The site on heat-shock protein HslJ from Psychromonas sp. psych-6C06 posed a mixed chemical problem. Its strands offered aromatic and small polar side chains along with backbone groups available for hydrogen bonding, while lysines and arginine lay around them. A 76-residue minibinder had to cover the nonpolar surface and accommodate the positive charge beside it.

Target sequence: MRTIKMKFASIALLSVSTLLFACSNEANNIAPLALKDIQKQWQLTSIDGKTLETESTLSIDEQAKASGNLGCNNFFGVVELDTNKVRIDKMGSTRKMCEPQVNDIEMSVSSTLSNWSEVSIKDQQLLLTGDKHTLTYSLK

Starting binder sequence: MSPIDKVKRFFDKNNIDFDDNPDLVEFILQQLKDPDSLPPRKGKRTLVLRFTYKDKDGKDKYGELELDPDGDDDDN

This is the structural model for those sequences.
Amino acid sequence: MRTIKMKFASIALLSVSTLLFACSNEANNIAPLALKDIQKQWQLTSIDGKTLETESTLSIDEQAKASGNLGCNNFFGVVELDTNKVRIDKMGSTRKMCEPQVNDIEMSVSSTLSNWSEVSIKDQQLLLTGDKHTLTYSLK
Amino acid sequence: MSPIDKVKRFFDKNNIDFDDNPDLVEFILQQLKDPDSLPPRKGKRTLVLRFTYKDKDGKDKYGELELDPDGDDDDN
Repeated sequence: MRTIKMKFASIALLSVSTLLFACSNEANNIAPLALKDIQKQWQLTSIDGKTLETESTLSIDEQAKASGNLGCNNFFGVVELDTNKVRIDKMGSTRKMCEPQVNDIEMSVSSTLSNWSEVSIKDQQLLLTGDKHTLTYSLK
Repeated sequence: MSPIDKVKRFFDKNNIDFDDNPDLVEFILQQLKDPDSLPPRKGKRTLVLRFTYKDKDGKDKYGELELDPDGDDDDN
């Protein structure tokens, strides 16, 4: 009586365990905005969803220095970026007389820029959401 | 007088520390180069500025100050 030994026990159970830790998502892929993401030349396109005819600009350099034009007056300052919030600290500007509607734009822009605002990039637009106003910038 | 000498005199007059305010120095120099930042020559030609700064004691200050780009070089 001959017992045939079942050679099927050597069937390779899937030895390809994909032990790969391809979970790069855990590598902080959902990072806050970094300075390099906003380090561009921006042009203001709207305040609170209302399109502007006045030119207003914001430039941010590699040293976190901000500069540009509020609508009539030039400004400068230092960018502070904290997670998803931004402000321009130590903001300074010229103080020449402007058209009345331009003064309103400058006040809205300067108050939003000089205080903490939520910051995001959506469709290559920089959005700043402050307490009173939302600014939308496009690349210049 | 050179533009940088005008900035230094403006800072001294207003107790602003020159070495502690490099961004303000750069900004003022840029405004002095831009003819559209200045009023017409026939009137008083001053650059009115609003800014925060460090004074010579290292204290943070806020000011709205006038810089006359033609002041000390005029015979007035």

All structures and effects described here were computed, and none was confirmed by experiment. At the start, the binder's second helix lay over target Phe76, and its second strand paired with the target backbone at Ser93 and Arg95. Each round made changes to the best binder so far, the current lead.

Round 1 tested p.Phe27Ile/p.Asp36His. Binder Phe27, in the second helix, had rested against target Asn74, Phe75, Phe76, Ser93 and Thr94, and Asp36, in a loop, had made a backbone hydrogen bond to target Lys96. The variant seemed, by prediction, to bind far less strongly than the starting design. It could not be placed reliably on the target. Isoleucine probably covered too little of the ring's footprint, although the histidine may have contributed.

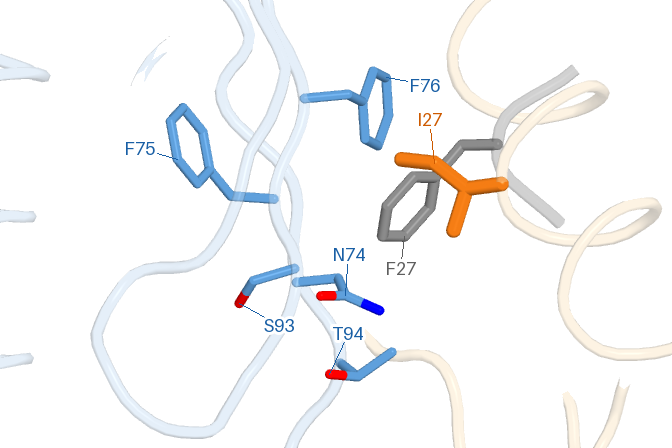
Close-up of p.Phe27Ile, overlaid on the earlier pose near target Asn74, Phe76 and Thr94, with the old side chain gray, the new one orange and target residues blue. Throughout, dashed lines are the polar contacts of just the one model drawn; the text goes by what most predictions agree on, which may be fewer bonds.

Round 2 tested p.Glu26Tyr/p.Phe27Val/p.Val48Tyr. Besides Phe27, this replaced Glu26, a helix residue salt-bridged to target Lys65, and Val48, a strand residue that lay against target Arg95 and paired with its backbone. The computed call on binding was strongly unfavorable. Again no dependable binding arrangement emerged, and loss of the Phe27 ring was the shared suspect.

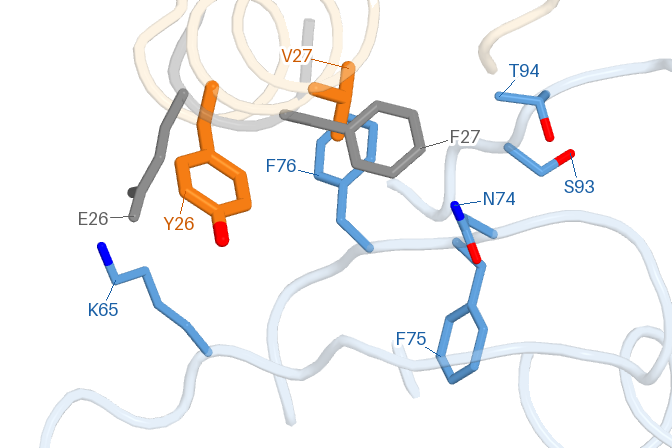
p.Phe27Val and p.Glu26Tyr overlaid on the earlier pose, near target Lys65, Phe76 and Thr94.

Round 3 tested p.Phe51Val in the second strand, where the binder's ring had only grazed target Phe76, Met91 and Gly92. Put simply, the change was predicted to make the binder stick more tightly, and the variant became the current lead. Val51 settled against target Phe76. A compact, β-branched residue suits a strand and probably fitted this space better than a ring.

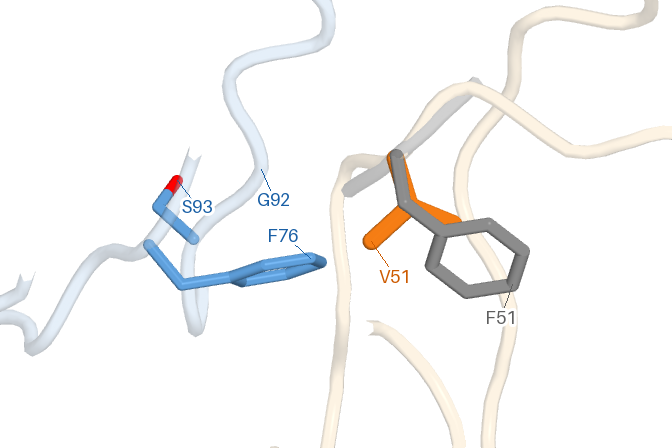
p.Phe51Val near target Phe76, Gly92 and Ser93, with the old binder overlaid on the new pose.

Round 4 tested p.Asp23Glu/p.Val51Met. Binder Asp23, in the second helix, had formed a salt bridge with target Lys65 and, like Val51, touched target Phe76. The prediction was that this variant might well bind less tightly than the current lead. Glu23 touched both target residues without the bridge, and Met51 met target Gly92 instead of Phe76. The binder moved, also losing the Glu26 bridge. Either longer side chain could have displaced it.

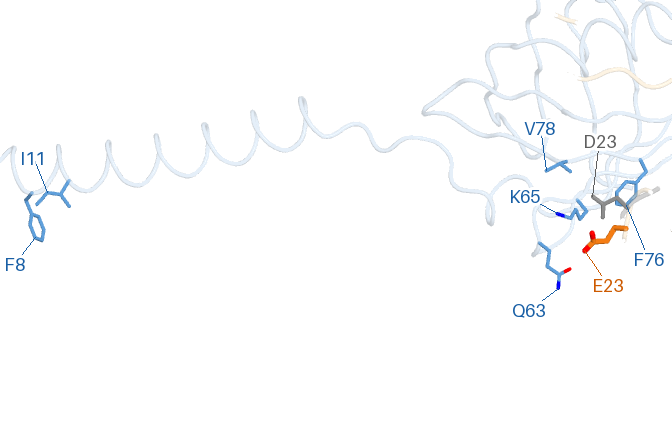
p.Asp23Glu near target Lys65, Phe76 and Val78.

Round 5 tested p.Glu26Asn, removing one of the binder's acidic partners for target Lys65. In the model, the variant seemed to bind about as strongly as the current lead, which was kept. Asn26 made no lasting contact. The bridge appeared dispensable, perhaps because binder Asp23 already paired with that lysine.

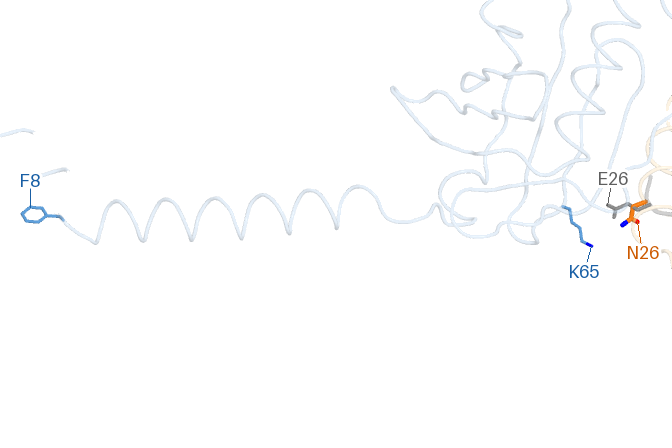
p.Glu26Asn with target Phe8 and Lys65.

Round 6 tested p.Leu24Phe/p.Arg50Glu. Binder Leu24, in the second helix, had leaned on target Phe76. Arg50, in the second strand, had paired with the backbone of target Ser93 and lain against the like-charged target Arg95. The predicted effect on binding was strongly unfavorable. Glu50 kept the backbone bond but formed no salt bridge. Phe24 reached to target Gly92, and the binder slid, drawing Phe27 away from target Ser93 and Thr94. The larger ring may have acted as a wedge, outweighing any relief of repulsion.

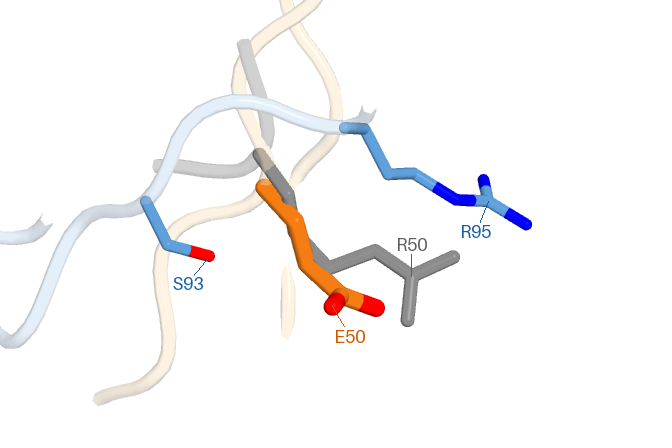
p.Arg50Glu with target Ser93 and Arg95.

Round 7 tested p.Glu26Met/p.Arg50Tyr/p.Val51Phe, replacing binder residues that had met target Lys65, Ser93 and Arg95, and Phe76, respectively. In short, the binder was expected to stick far less tightly. Tyr50 added a hydrogen bond to target Arg95, but Met26 found no partner, Phe51 only skimmed the surface, and binder Leu49 left target Thr94. Given round 3, the restored ring probably explained part of the loss.

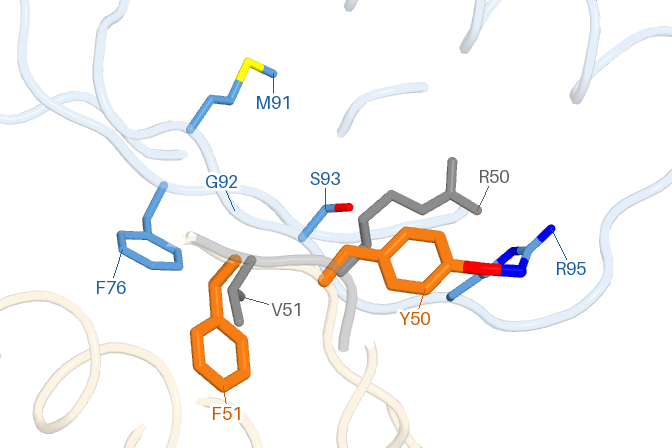
p.Arg50Tyr and p.Val51Phe near target Phe76, Ser93 and Arg95.

Round 8 tested p.Pro22Leu/p.Asp23Trp in the second helix. Binder Pro22 had been clear of the target, whereas Asp23 had engaged target Lys65 and Phe76. As modelled, the variant might well bind far less tightly than the current lead. Leu22 remained unengaged, while Trp23 spread across target Lys65, Phe76, Gly77, Val78 and Lys90. The salt bridge vanished and the binder moved, separating Val51 from target Phe76. The added surface apparently did not compensate.

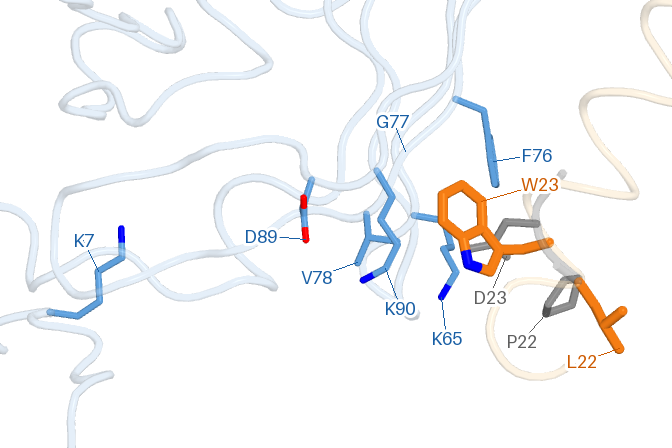
p.Asp23Trp and p.Pro22Leu near target Lys65, Phe76, Val78 and Lys90.

Round 9 tested p.Asn76Gln at the binder's last residue, which had no regular target partner. Predicted binding seemed about as strong as that of the current lead, which stayed. The glutamine was equally uninvolved, as suited a conservative change away from the interface.

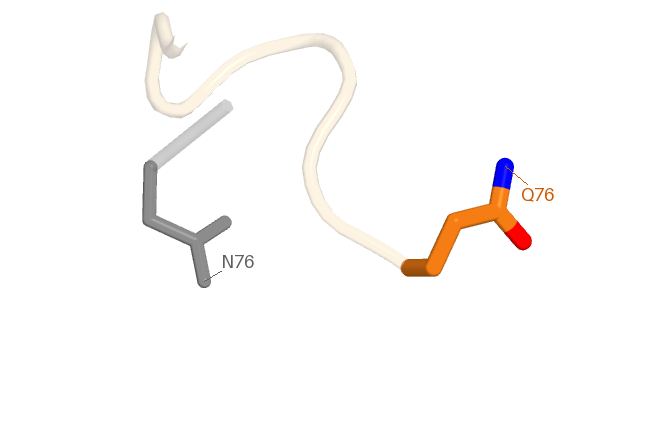
p.Asn76Gln, with the old binder overlaid on the new pose and no target residue close enough to draw.

Round 10 tested p.Val51Phe/p.Lys56Asp. Binder Val51 had sat against target Phe76, and Lys56, in a loop, had made no sustained contact. The computed verdict on binding was strongly unfavorable. Phe51 merely brushed target Met91 and Gly92, and Asp56 stayed free. This agreed with a preference for valine at 51, though the charge reversal could also have mattered.

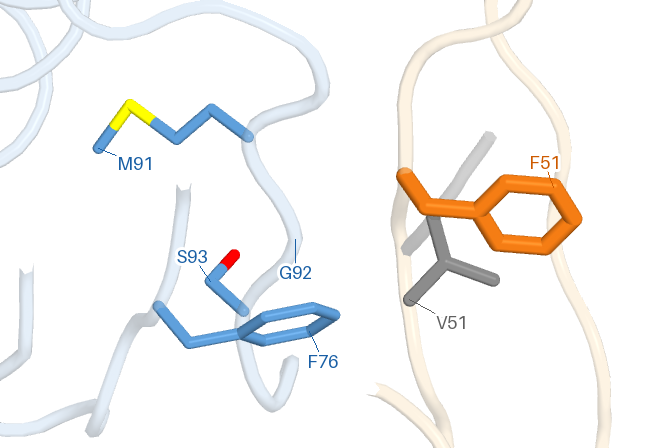
p.Val51Phe near target Phe76, Met91 and Gly92.

Round 11 tested p.Glu26Asp/p.Phe27Tyr/p.Gln31Tyr. Along with the binder's Glu26 bridge and broadly seated Phe27, it changed Gln31, a helix residue that had hydrogen-bonded to target Asn74 and touched target Thr94. Simply put, the binder was predicted to stick far less tightly. Its position on the target became uncertain. Even an added hydroxyl at 27 may have been hard to accommodate, but replacing Gln31 could equally have been responsible.

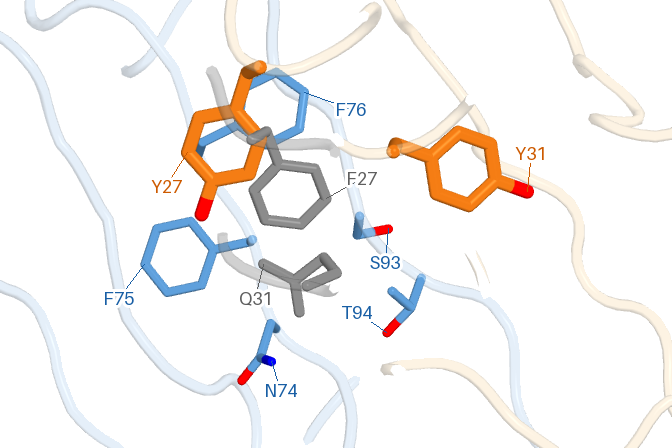
p.Phe27Tyr and p.Gln31Tyr near target Asn74, Phe76 and Thr94.

Round 12 tested p.Pro22Tyr/p.Glu26Tyr, at the binder's unengaged proline and the glutamate paired with target Lys65. By prediction, the variant might well bind as tightly as the current lead, which it did not replace. Neither tyrosine held on to the target. Binder Phe27 and Val51 lost contacts, while Asn21 and Thr52 gained ones with target Lys90, perhaps an even trade. Tolerance of Tyr26 here pointed to the other changes in round 2.

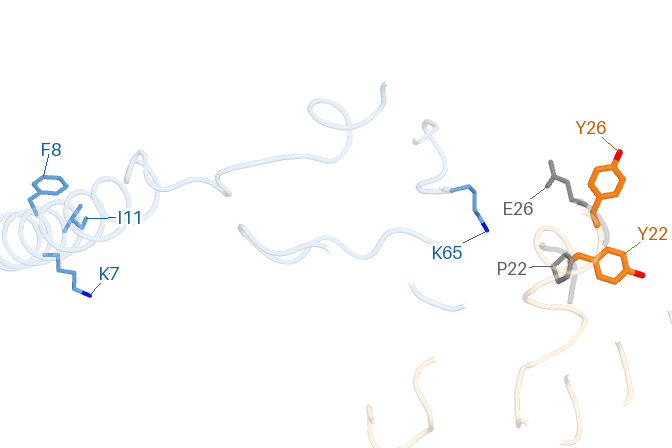
p.Pro22Tyr and p.Glu26Tyr near target Phe8, Ile11 and Lys65.

Round 13 tested p.Asp36Lys/p.Asp60Glu. Binder Asp36 had made its backbone bond to target Lys96, and Asp60, in the third strand, had no persistent partner. The variant seemed to bind more strongly in the model and became the current lead. Lys36 preserved the backbone bond, and Glu60 formed a salt bridge with target Lys90. Glutamate's extra methylene plausibly supplied the reach, although neither change was tested alone.

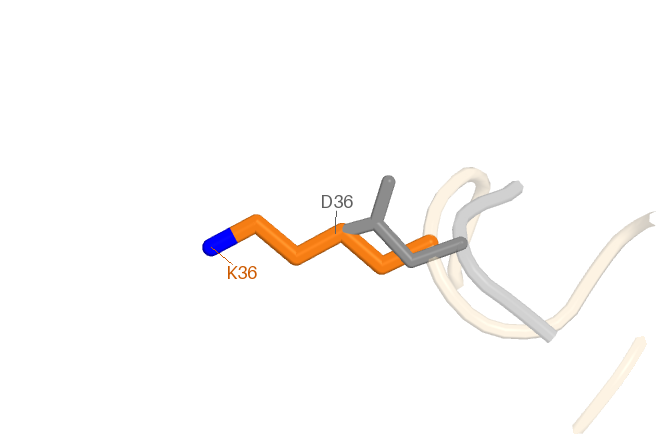
p.Asp36Lys, with no target residue close enough to draw.

Round 14 tested p.Leu24Phe/p.Glu60Asp, at binder residues that had contacted target Phe76 and Lys90, respectively. The call on predicted binding was strongly unfavorable. Asp60 paired with target Arg87 instead. Phe24 again extended to target Gly92, and the binder shifted, pulling Phe27 off target Ser93 and Thr94. The resemblance to round 6 suggested that bulk at 24 was a cause.

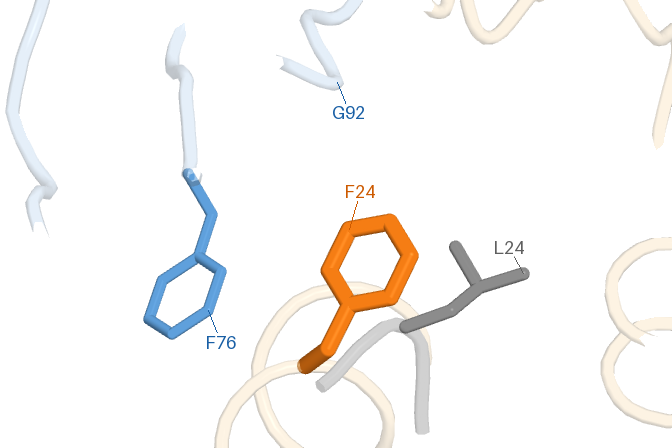
p.Leu24Phe with target Phe76 and Gly92.

Round 15 tested p.Leu24Ala/p.Phe27Leu/p.Glu60Arg. Binder Leu24 and Phe27 had flanked target Phe76, and Glu60 had paired with target Lys90. In plain terms, the binder was expected to stick far less tightly. It repositioned, losing the Asp23 bridge to target Lys65. Ala24 still touched target Phe76, but Leu27 met only target Ser67 and Asn74, and Arg60 just grazed target Asn115. Smaller hydrophobic residues and the reversed charge may all have contributed.

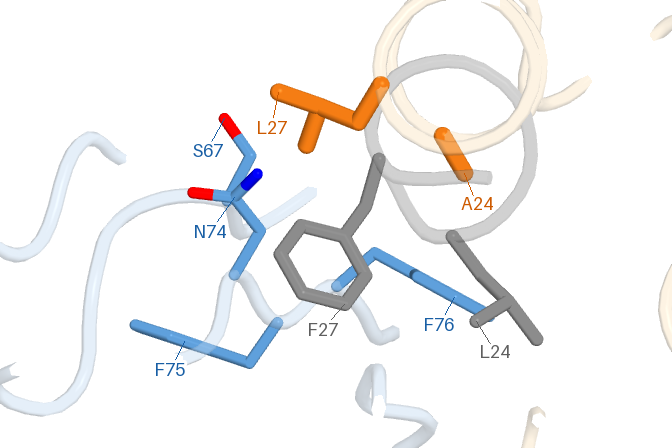
p.Phe27Leu and p.Leu24Ala near target Ser67, Asn74 and Phe76, with the old binder overlaid on the new pose.

Round 16 tested p.Ile4Glu/p.Val48Pro. Binder Ile4, in the first helix, had been off the interface, and Val48 had paired with target Arg95. The model suggested that the variant might well bind as tightly as the current lead, which remained. Glu4 stayed uninvolved, and Pro48 retained both the contact and the backbone bond. Since proline has no amide hydrogen, that bond presumably used its carbonyl.

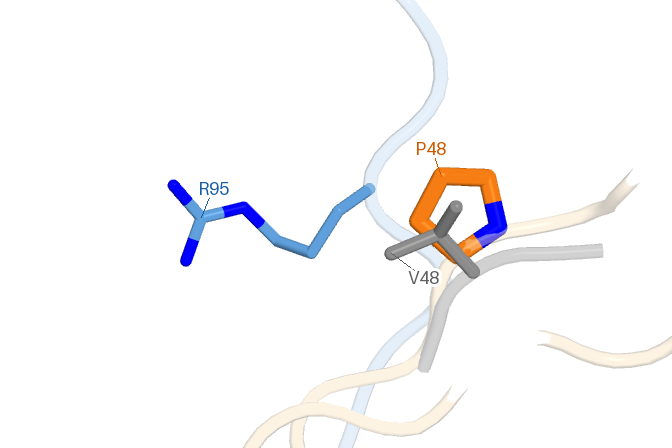
p.Val48Pro with target Arg95.

Round 17 tested p.Pro39Val/p.Val48Asp/p.Leu67Phe. Binder Pro39, in the first strand, had only skimmed target Lys96, Val48 had lain along target Arg95, and Leu67, in the third strand, had lacked a target partner. The variant seemed, computationally, to bind more strongly and became the current lead. Val39 rested against target Lys96, Asp48 kept the backbone pairing, and Phe67 stayed off the target. Binder Glu64 gained contact with target Arg95, while Ser37 lost a hydrogen bond to target Asn74. Better coverage of the lysine or added negative charge near the arginine could have helped, but no change was isolated.

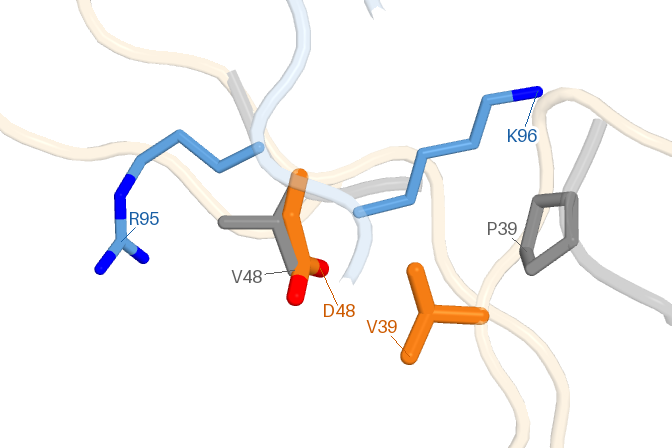
p.Val48Asp and p.Pro39Val with target Arg95 and Lys96.

Round 18 tested p.Arg50Lys, where the binder's arginine had paired with target Ser93 and lain close to target Arg95. The computed effect on binding was neutral, and the change was not carried forward. Lys50 kept the backbone bond and the contact with Arg95 without the close approach of like charges, suggesting that this repulsion had cost little.

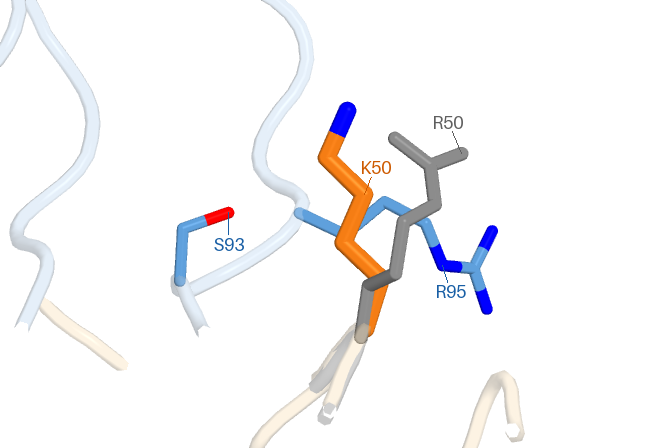
p.Arg50Lys with target Ser93 and Arg95.

The best design overall came from round 17 and carried p.Asp36Lys/p.Pro39Val/p.Val48Asp/p.Phe51Val/p.Asp60Glu/p.Leu67Phe. It had a confidently modelled interface and was predicted to bind far more strongly than the starting design.

Final binder sequence: MSPIDKVKRFFDKNNIDFDDNPDLVEFILQQLKDPKSLVPRKGKRTLDLRVTYKDKDGKEKYGELEFDPDGDDDDN

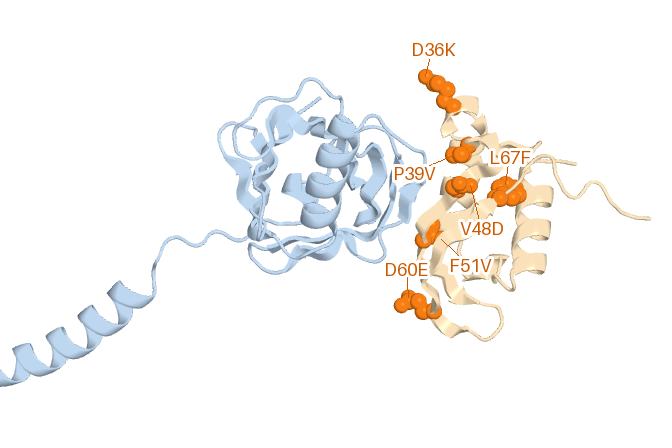
The final complex, with the target pale blue, the binder pale orange and side chains that differ from the start as orange spheres.

The predictions favored a close hydrophobic fit around target Phe76, with phenylalanine at binder position 27, leucine at 24 and valine at 51. Only the valine's benefit was shown in isolation. Binder Gln31 added a hydrogen bond to target Asn74, and Leu49 covered target Thr94. Positions 48 and 50 supplied backbone pairing with target Arg95 and Ser93 and allowed some freedom: valine, proline or aspartate at 48, and arginine or lysine at 50.

Around that core, the favored design matched the target's positive charges with binder Asp23 at Lys65, Glu60 at Lys90 and Glu64 at Arg95, while binder Val39 and the backbone of Lys36 held target Lys96. The bridge from binder Glu26 was optional. The predictions argued against replacing binder Phe27, enlarging positions 23, 24 or 51, or giving up Glu60, though most of that evidence came from combined changes.